Biochemist: The target is a carboxypeptidase regulatory-like domain-containing protein from Planctomycetaceae.

Target sequence: MLGNFPSRELLVSSCLFLLVGCGGSPDTGPELVDAGGTVKLSGEPLAHADLYFMPAAGTSGIGGTARSDESGNFTVNYGRGGTGLPAGNYVVTVSQRLMPDGTPVAVDDDRDPIESPAKEQLPEKYSNAEKSKVQAVVQPGQAIQIDLE

Starting minibinder: GSSSSSFSSSEKRKIRKQAEKFEKNKKKKSRRKLRKEINKFLKEIKKDPGAKKFYKQYKRIPNIDNIIIYLKILAAQ

A model of the two together, with the target as the first chain:
């Protein structure tokens, strides 16, 4: 008598298998979280720096870019568009290119950079994608702090 | 976001092969000549709306070694 009730529940479970196949495909793009913070050089805010976030092993997506403001604050834009990054670990390159008059290279500058008079202000170890040891952790609700020596 | 993948599997393979070709050509061509070839290829990537912002950043990078690495990352996704 007691063994018959589980058999009916198993038959109902078999019918539920047929319902699982009706869902649509999930969005293939990774979820983005807000990614922003500060960048400093030797304890001072680093203005007008270009930051490139490259996903480390285990991190989804293609990374993103940012430019720091006068106070060294930045917000990352995802490489395919939108604001933010997938949560995870990143290797970061940091570049600051200034014109001879000390002004930053404009974000809409159309010049071939080989023809630009702008000069890199930072040590090559920060701006070279193969050499950079700068790391960032991207998590919801956590500001990124990048401290260059 | 809800945006779909910017590149098909065949486009990703094309980007990967082109990045490897640029890397091999670093020894065969002047950096100025190779940069012009890279710039031409970056304009082709720009045709994909999902890559337009990344194109604007790539064109500003003077270091071609970095651009090649970023193209490989783009192709891996």
């Amino acid at each position: 008598m007691l063994g018959n009730f589980p058999s009916r529940e198993l038959l109902v479970s078999s019918c539920l298998f047929l319902l699982v196949g009706c869902g649509g495909s999930p969005d293939t793009g990774p979820e983005l979280v807000d990614a922003g913070g500060t960048v400093k050089l030797s304890g001072e805010p680093l203005a007008h720096a270009d930051l490139y976030f490259m996903p480390a092993a285990g991190t989804s997506g293609i990374g993103g870019t940012a430019r720091s403001d006068e106070s060294g604050n930045f917000t990352v834009n995802y490489g395919r568009g939108g604001t933010g990054l997938p949560a995870g670990n990143y290797v970061v390159t940091v570049s600051q290119r200034l014109m001879p008059d000390g002004t930053p290279v404009a974000v809409d500058d159309d010049r071939d950079p080989i023809e630009s008079p702008a000069k890199e202000q930072l040590p090559e170890k920060y701006s070279n994608a193969e050499k950079s040891k700068v790391q960032a952790v991207v998590q919801p609700g956590q500001a990124i702090q990048i401290d260059l020596e | 976001g809800s945006s779909s993948s910017s590149f098909s599997s065949s486009e990703k393979r094309k980007i990967r092969k082109q990045a490897e070709k640029f890397e091999k050509n670093k020894k065969k061509k002047s950096r100025r000549k190779l940069r012009k070839e890279i710039n031409k290829f970056l304009k082709e990537i720009k045709k994909d709306p999902g890559a337009k912002k990344f194109y604007k950043q790539y064109k500003r990078i003077p270091n071609i070694d970095n651009i090649i690495i970023y193209l490989k990352i783009l192709a891996a996704q």

Structural biologist: All structures and binding outcomes here are computed predictions, not assay measurements.

Biochemist: The first design changes the binder's Ser5 to Glu and Arg60 to Phe. What happens?

Structural biologist: Predicted binding is about the same, so the starting sequence remains the template. Position 5 only grazes the target either way. Phe60 gives up a salt bridge to target Asp50 but also escapes repulsion from target Arg67, and those effects may offset each other.

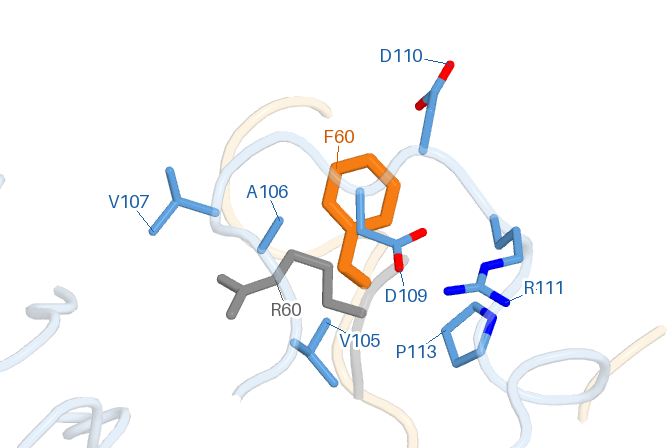
Arg60 to Phe near target Asp110 and Pro113, with the old side chain gray, the new one orange and target residues blue. The close-ups each come from a single predicted structure, whose polar contacts are dashed; the text goes by what most predictions agree on, which may be fewer bonds.

Biochemist: What about Arg35 to Gln, Ile45 to Leu and Lys53 to Glu?

Structural biologist: This design is predicted to bind more tightly and becomes the template. In helix 3, Glu53 keeps lysine's contact with target Gly81 and adds Arg80, whose positive charge plausibly suits an acid. In helix 2, Gln35 keeps target Ile114 but leaves Pro113, and position 45 makes no lasting contact. No mutation can be credited alone.

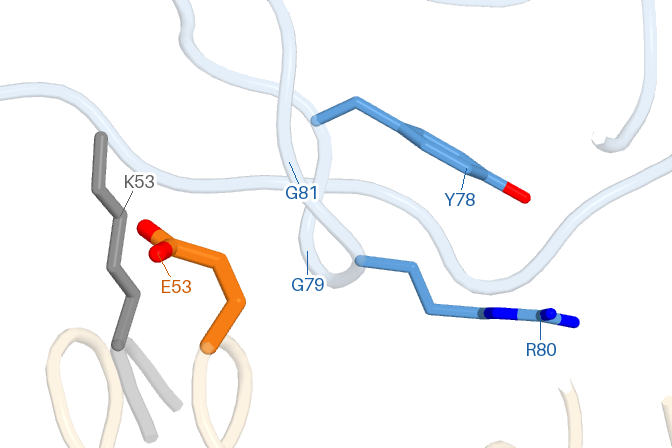
Lys53 to Glu beside target Arg80 and Gly81.

Biochemist: And Gln57 to Val with Ile61 to Trp?

Structural biologist: It is predicted to bind much more weakly, so both are dropped. Valine still touches target Thr65 but cannot make glutamine's hydrogen bonds to Thr65 and the Tyr78 backbone. Ile61 rests on target Tyr52, whereas the bulkier tryptophan meets Ser127 as the binder shifts.

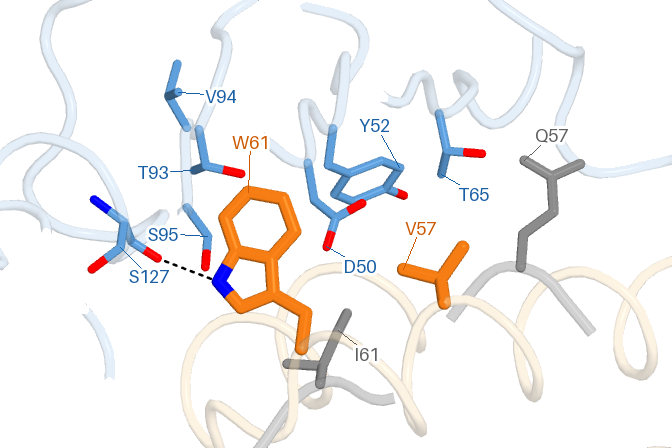
Gln57 to Val and Ile61 to Trp, superposed near target Tyr52, Thr65 and Ser127.

Biochemist: Suppose Ser3 goes to Trp and Lys59 to Arg?

Structural biologist: Predicted binding hardly changes, and the template stands. Ser3 only brushes the target, and tryptophan finds no steady partner. Arg59 trades the salt bridge with target Asp110 for packing there and a hydrogen bond to the Asp109 backbone, apparently a fair exchange.

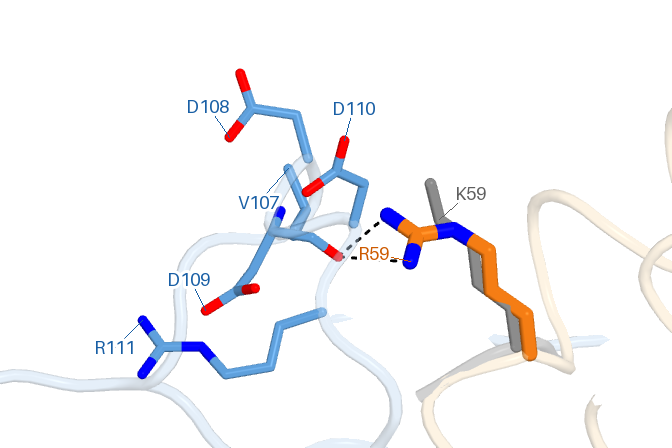
Lys59 to Arg beside target Asp109 and Asp110.

Biochemist: How about Lys59 to Leu with Arg60 to Phe?

Structural biologist: That pair is predicted to bind far more weakly. The salt bridges to target Asp110 and Asp50 both disappear. Phe60 was tolerated earlier with Lys59 present, so the cost may come from losing Lys59 or from removing both positive charges beside these acids.

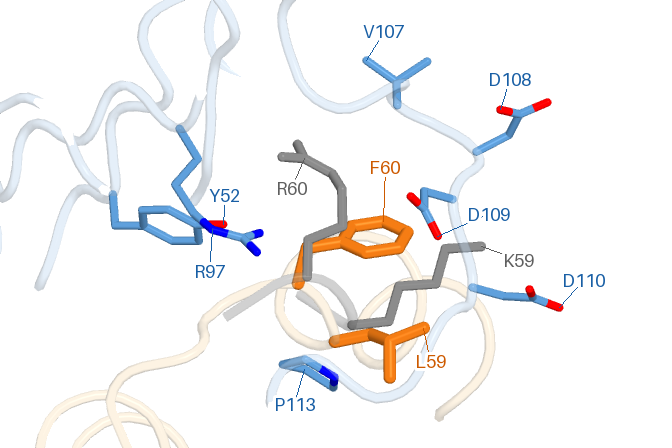
Lys59 to Leu and Arg60 to Phe near target Val107 and Asp110.

Biochemist: Next, Lys36 to Tyr, Tyr58 to Glu and Ile69 to Glu?

Structural biologist: The binder is predicted to hold much more weakly, in a shifted position. Residue 36 has no steady contact either way. Tyr58 lies against target Tyr52 and Thr65, and Ile69 against Ala129 and Glu130. The glutamates largely abandon this packing, and Glu130 may repel an acid at 69.

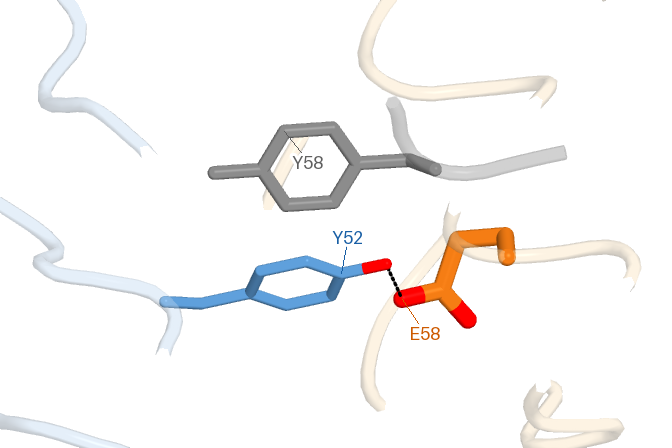
Tyr58 to Glu, superposed near target Tyr52.

Biochemist: What do Ser4 to Thr, Phe54 to Ala and Leu74 to Tyr do?

Structural biologist: Predicted binding becomes far weaker. The binder moves, and position 54 loses its backbone hydrogen bond with target Gly79. Alanine has the same backbone, so that loss is probably indirect. Tyr74 keeps target Ile62 and adds Arg80, while position 4 remains marginal.

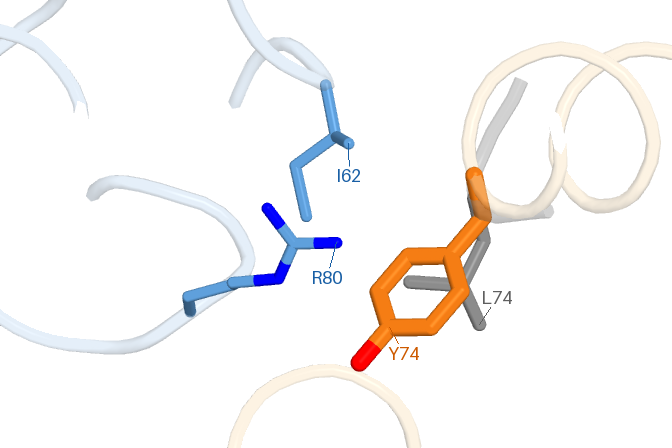
Leu74 to Tyr beside target Ile62 and Arg80.

Biochemist: And Lys43 to Gln, Glu53 to Arg and Ile61 to Leu?

Structural biologist: This design is expected to bind much more weakly. Gln43 reduces a salt bridge with target Asp112 to a hydrogen bond. Arg53 bonds to the target's Arg80 backbone but brings like charges together. Leu61 still touches target Tyr52, though the binder's Tyr70 loses its hydrogen bond to target Thr93.

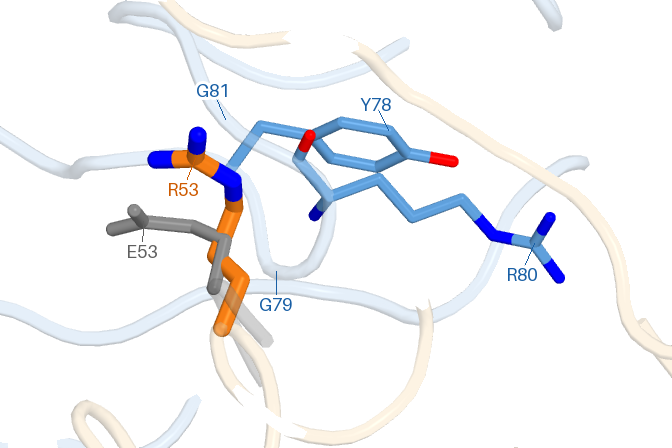
Glu53 to Arg beside target Arg80 and Gly81.

Biochemist: What about Ser5 to Glu with Asp65 to Asn?

Structural biologist: The pair is predicted to bind more tightly, and both enter the template. Asp65, in helix 4, presses its negative charge against target Glu130, while neutral asparagine only skims it. Relieved repulsion is the likely explanation, since Glu5 has no steady contact here, though neither mutation is tested alone.

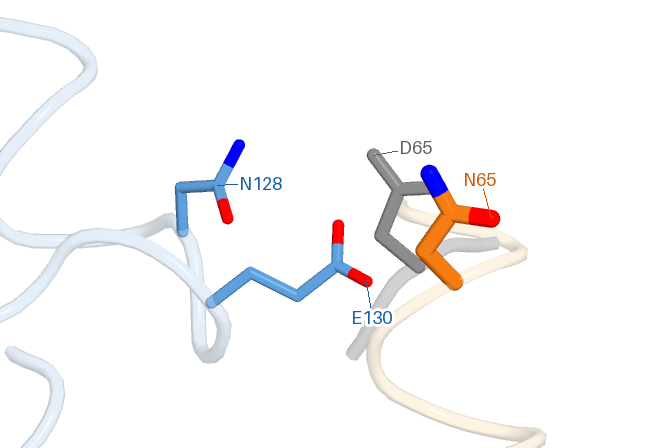
Asp65 to Asn near target Asn128 and Glu130.

Biochemist: Then Glu53 to Arg with Lys59 to Pro?

Structural biologist: Much weaker binding is predicted, with the binder displaced. Arg53 again sits against target Arg80. Pro59 forfeits lysine's bonds to target Asp110 and the Asp109 backbone, and proline may also distort helix 3.

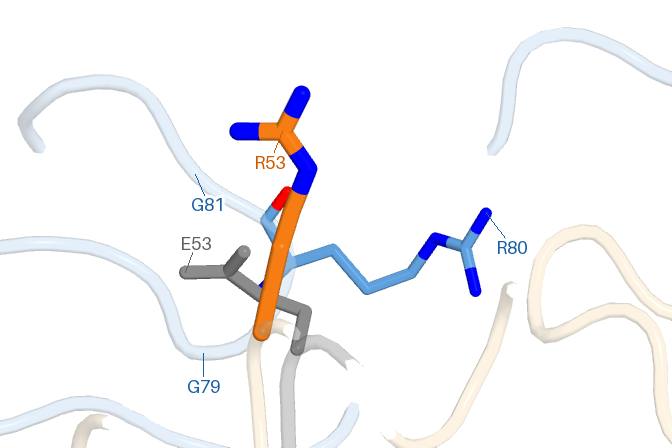
Glu53 to Arg, superposed near target Gly79 and Arg80.

Biochemist: How do Arg16 to Glu and Phe54 to Thr fare?

Structural biologist: They are predicted to make the binder hold more tightly, giving a new template. Thr54 keeps the backbone bond with target Gly79 and adds a side-chain hydrogen bond to that backbone, which phenylalanine cannot offer. Position 16, in helix 1, has no steady contact before or after. The binder's N-terminal strand also pairs with the target, Ser2 with Leu32 and Ser4 with Gly29, though neither mutation obviously explains that.

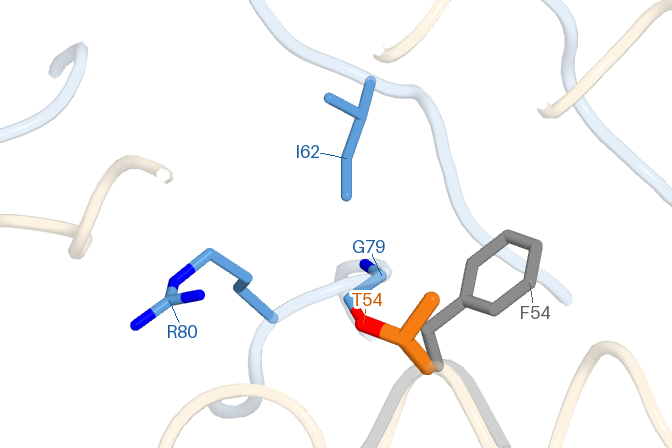
Phe54 to Thr near target Gly79 and Arg80.

Biochemist: What follows from Ser2 to Tyr and Phe7 to Met?

Structural biologist: This one is predicted to bind more weakly. Tyr2 loses the backbone pairing with target Leu32, and Ser4's neighboring bonds go too. Methionine only brushes target Arg80, where the flat ring of Phe7 offers a good packing surface.

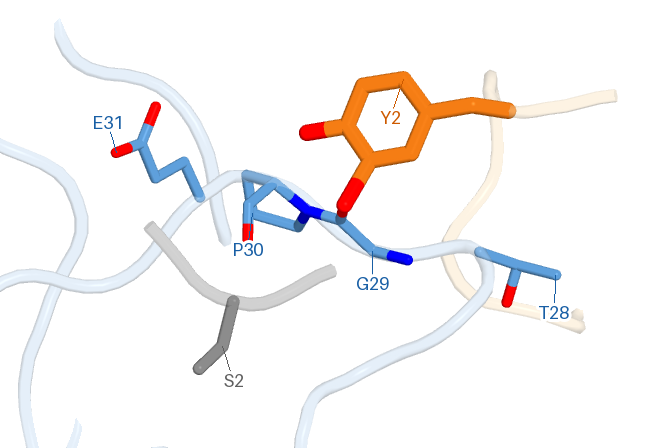
Ser2 to Tyr, superposed near target Pro30 and Glu31.

Biochemist: And Gln35 to Ala with Tyr70 to Phe?

Structural biologist: The design is predicted to bind far more weakly. Ala35 still touches target Ile114. Phe70 retains target Tyr52 but loses Met54, Ala129 and the hydrogen bond to Thr93, suggesting that the hydroxyl helps seat helix 4. The binder shifts and its strand pairing is lost.

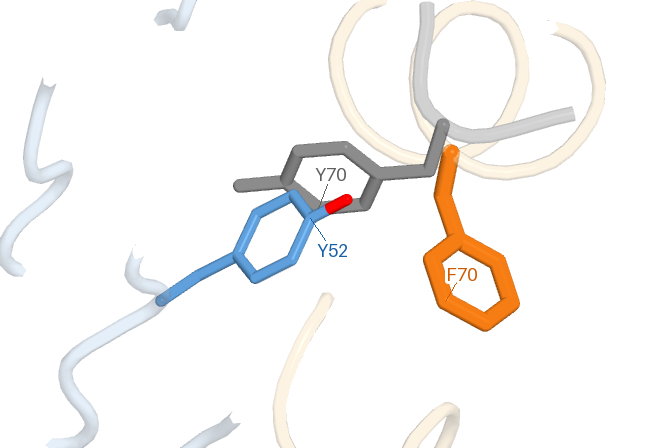
Tyr70 to Phe, superposed near target Tyr52.

Biochemist: Suppose Ser4 goes to Trp and Asn66 to Trp?

Structural biologist: Predicted binding is much weaker. Both rings find packing, Trp4 around target Pro30 and Tyr78, and Trp66 on Tyr52 and Met54. But the binder moves, losing Ser4's hydrogen bonds to target Gly29 and Pro30 and Asn66's to the Ser127 and Ala129 backbones. Bulk seems a poor substitute for these polar contacts.

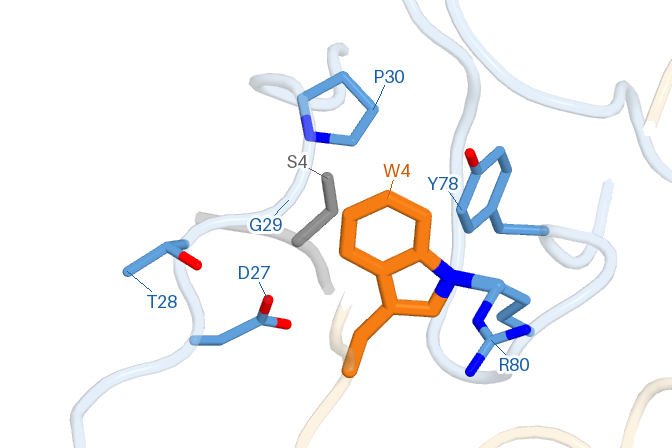
Ser4 to Trp, superposed near target Gly29, Pro30 and Tyr78.

Biochemist: What about Phe7 to Tyr and Asn63 to His?

Structural biologist: They too are predicted to bind much more weakly. Tyr7 still lies on target Arg80, and His63, in a loop, settles against target Asn128, which asparagine only grazes. These contacts don't explain the drop, but the binder shifts and its strand unpairs.

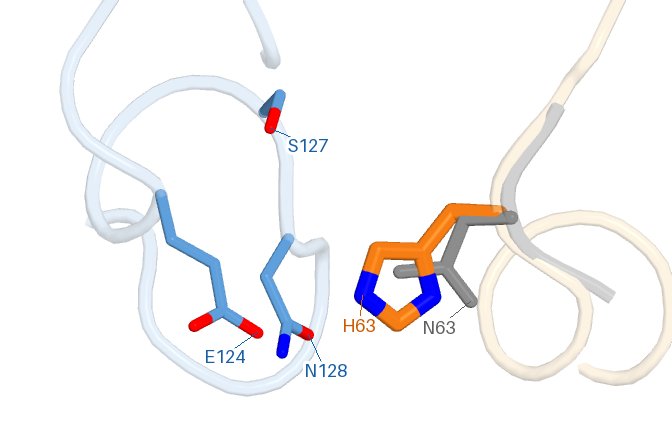
Asn63 to His near target Ser127 and Asn128.

Biochemist: And Glu5 to Gln with Pro62 to Arg?

Structural biologist: The prediction is far weaker binding. In this template Glu5 forms a salt bridge with target Arg80, which neutral glutamine cannot keep. Pro62 rests on target Arg97, so arginine there brings two positive charges together. Again the binder moves and the strand pairing goes.

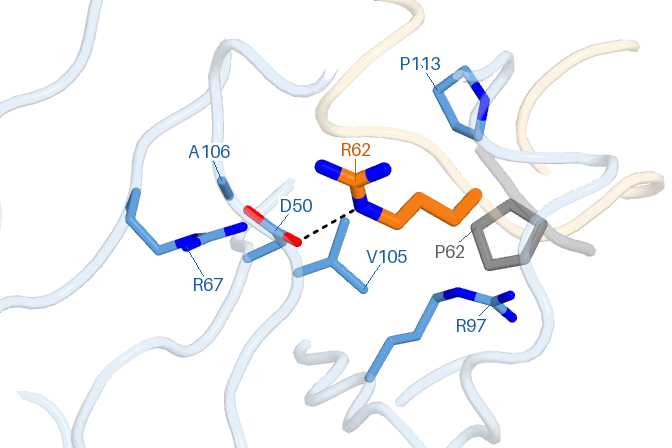
Pro62 to Arg near target Arg97 and Pro113.

Biochemist: How about Ala51 to Phe and Gln77 to Trp?

Structural biologist: The result is predicted to bind much more weakly. Position 51 only skims target Arg80 either way. At the C-terminus, Trp77 still covers target Gly61 and Ile62 but lacks glutamine's hydrogen bond to the Gly61 backbone. Losing that bond and the strand pairing may explain the decline.

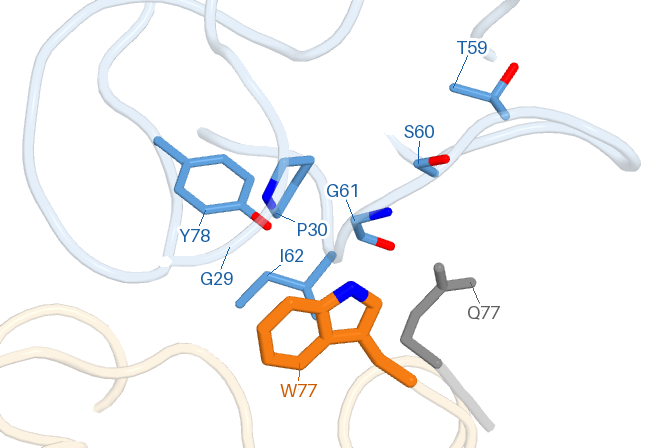
Gln77 to Trp beside target Gly61 and Ile62.

Biochemist: What of Asn39 to Asp, Gln57 to Phe and Asn66 to Gly?

Structural biologist: Together they are expected to bind far more weakly, in an altered position. Asp39 turns a hydrogen bond with target Asp112 into a meeting of like charges. Phe57 loses glutamine's bonds to target Tyr52, Thr65, Asn77 and Tyr78, and Gly66 has no side chain to reach the target's Ser127 and Ala129 backbones.

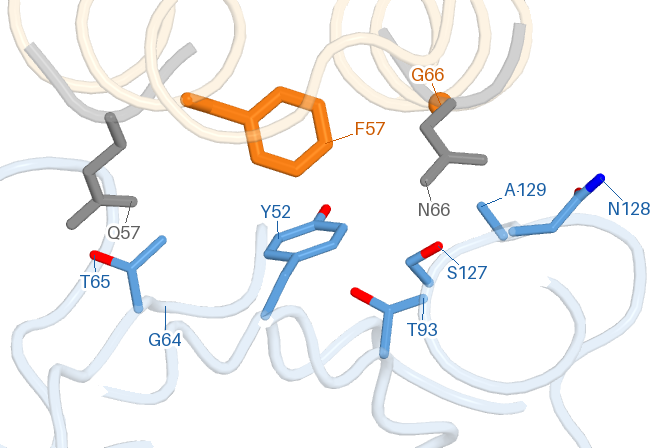
Gln57 to Phe and Asn66 to Gly, superposed near target Tyr52, Thr65 and Ala129.

Biochemist: And Phe7 to Leu, Arg32 to Ala and Glu53 to Ala?

Structural biologist: This design is predicted to bind much more weakly, leaving the template unchanged. Ala32 removes a salt bridge to target Glu115. Leu7 and Ala53 both touch target Arg80, but without the ring or the negative charge, and the strand pairing disappears.

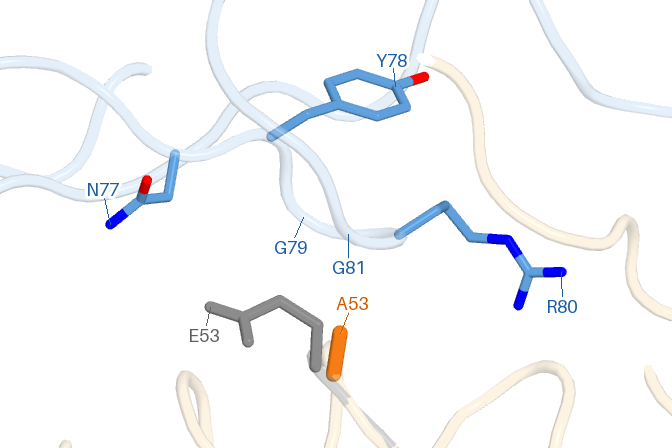
Glu53 to Ala near target Gly79, Arg80 and Gly81.

Biochemist: Which design is best overall?

Structural biologist: The one carrying Ser5 to Glu, Arg16 to Glu, Arg35 to Gln, Ile45 to Leu, Lys53 to Glu, Phe54 to Thr and Asp65 to Asn. It is predicted to bind far more tightly than the start, with a confidently modelled interface.

Final sequence: GSSSESFSSSEKRKIEKQAEKFEKNKKKKSRRKLQKEINKFLKELKKDPGAKETYKQYKRIPNINNIIIYLKILAAQ

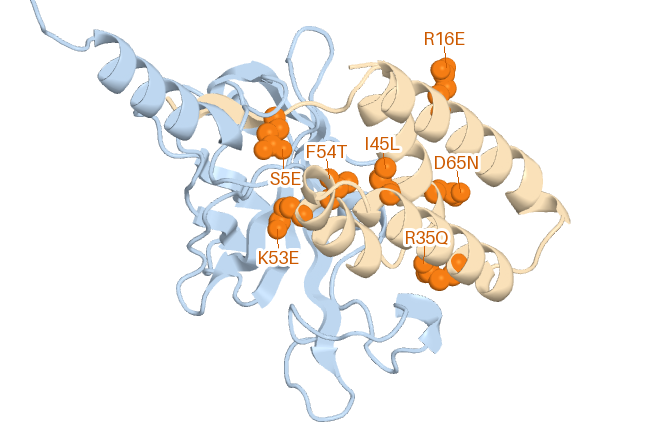
The final complex, with the target pale blue, the binder pale orange and side chains that differ from the start as orange spheres.

Biochemist: So what does this target want from a binder?

Structural biologist: The predictions favor hydrogen bonds to its exposed backbone from the binder's polar Thr54, Gln57, Asn66 and Gln77, plus strand pairing through Ser2 and Ser4. They favor hydrophobic packing from Ile61, Ile69, Tyr70, Ile73 and Leu74 across target Tyr52, Met54, Ile62 and Ala129, with Tyr70's hydroxyl reaching target Thr93.

They also favor matched charges: binder acids at 5, 48 and 53, alongside Phe7, near target Arg80; positive residues at 32, 59 and 60 facing target Glu115, Asp110 and Asp50; and neutral ones at 39 and 65 beside target Asp112 and Glu130. Because the mutations come in groups, these preferences are inferences. The predictions argue against adding like-charge pairs, proline at 59, and large rings in place of the polar residues that hold the target's backbone.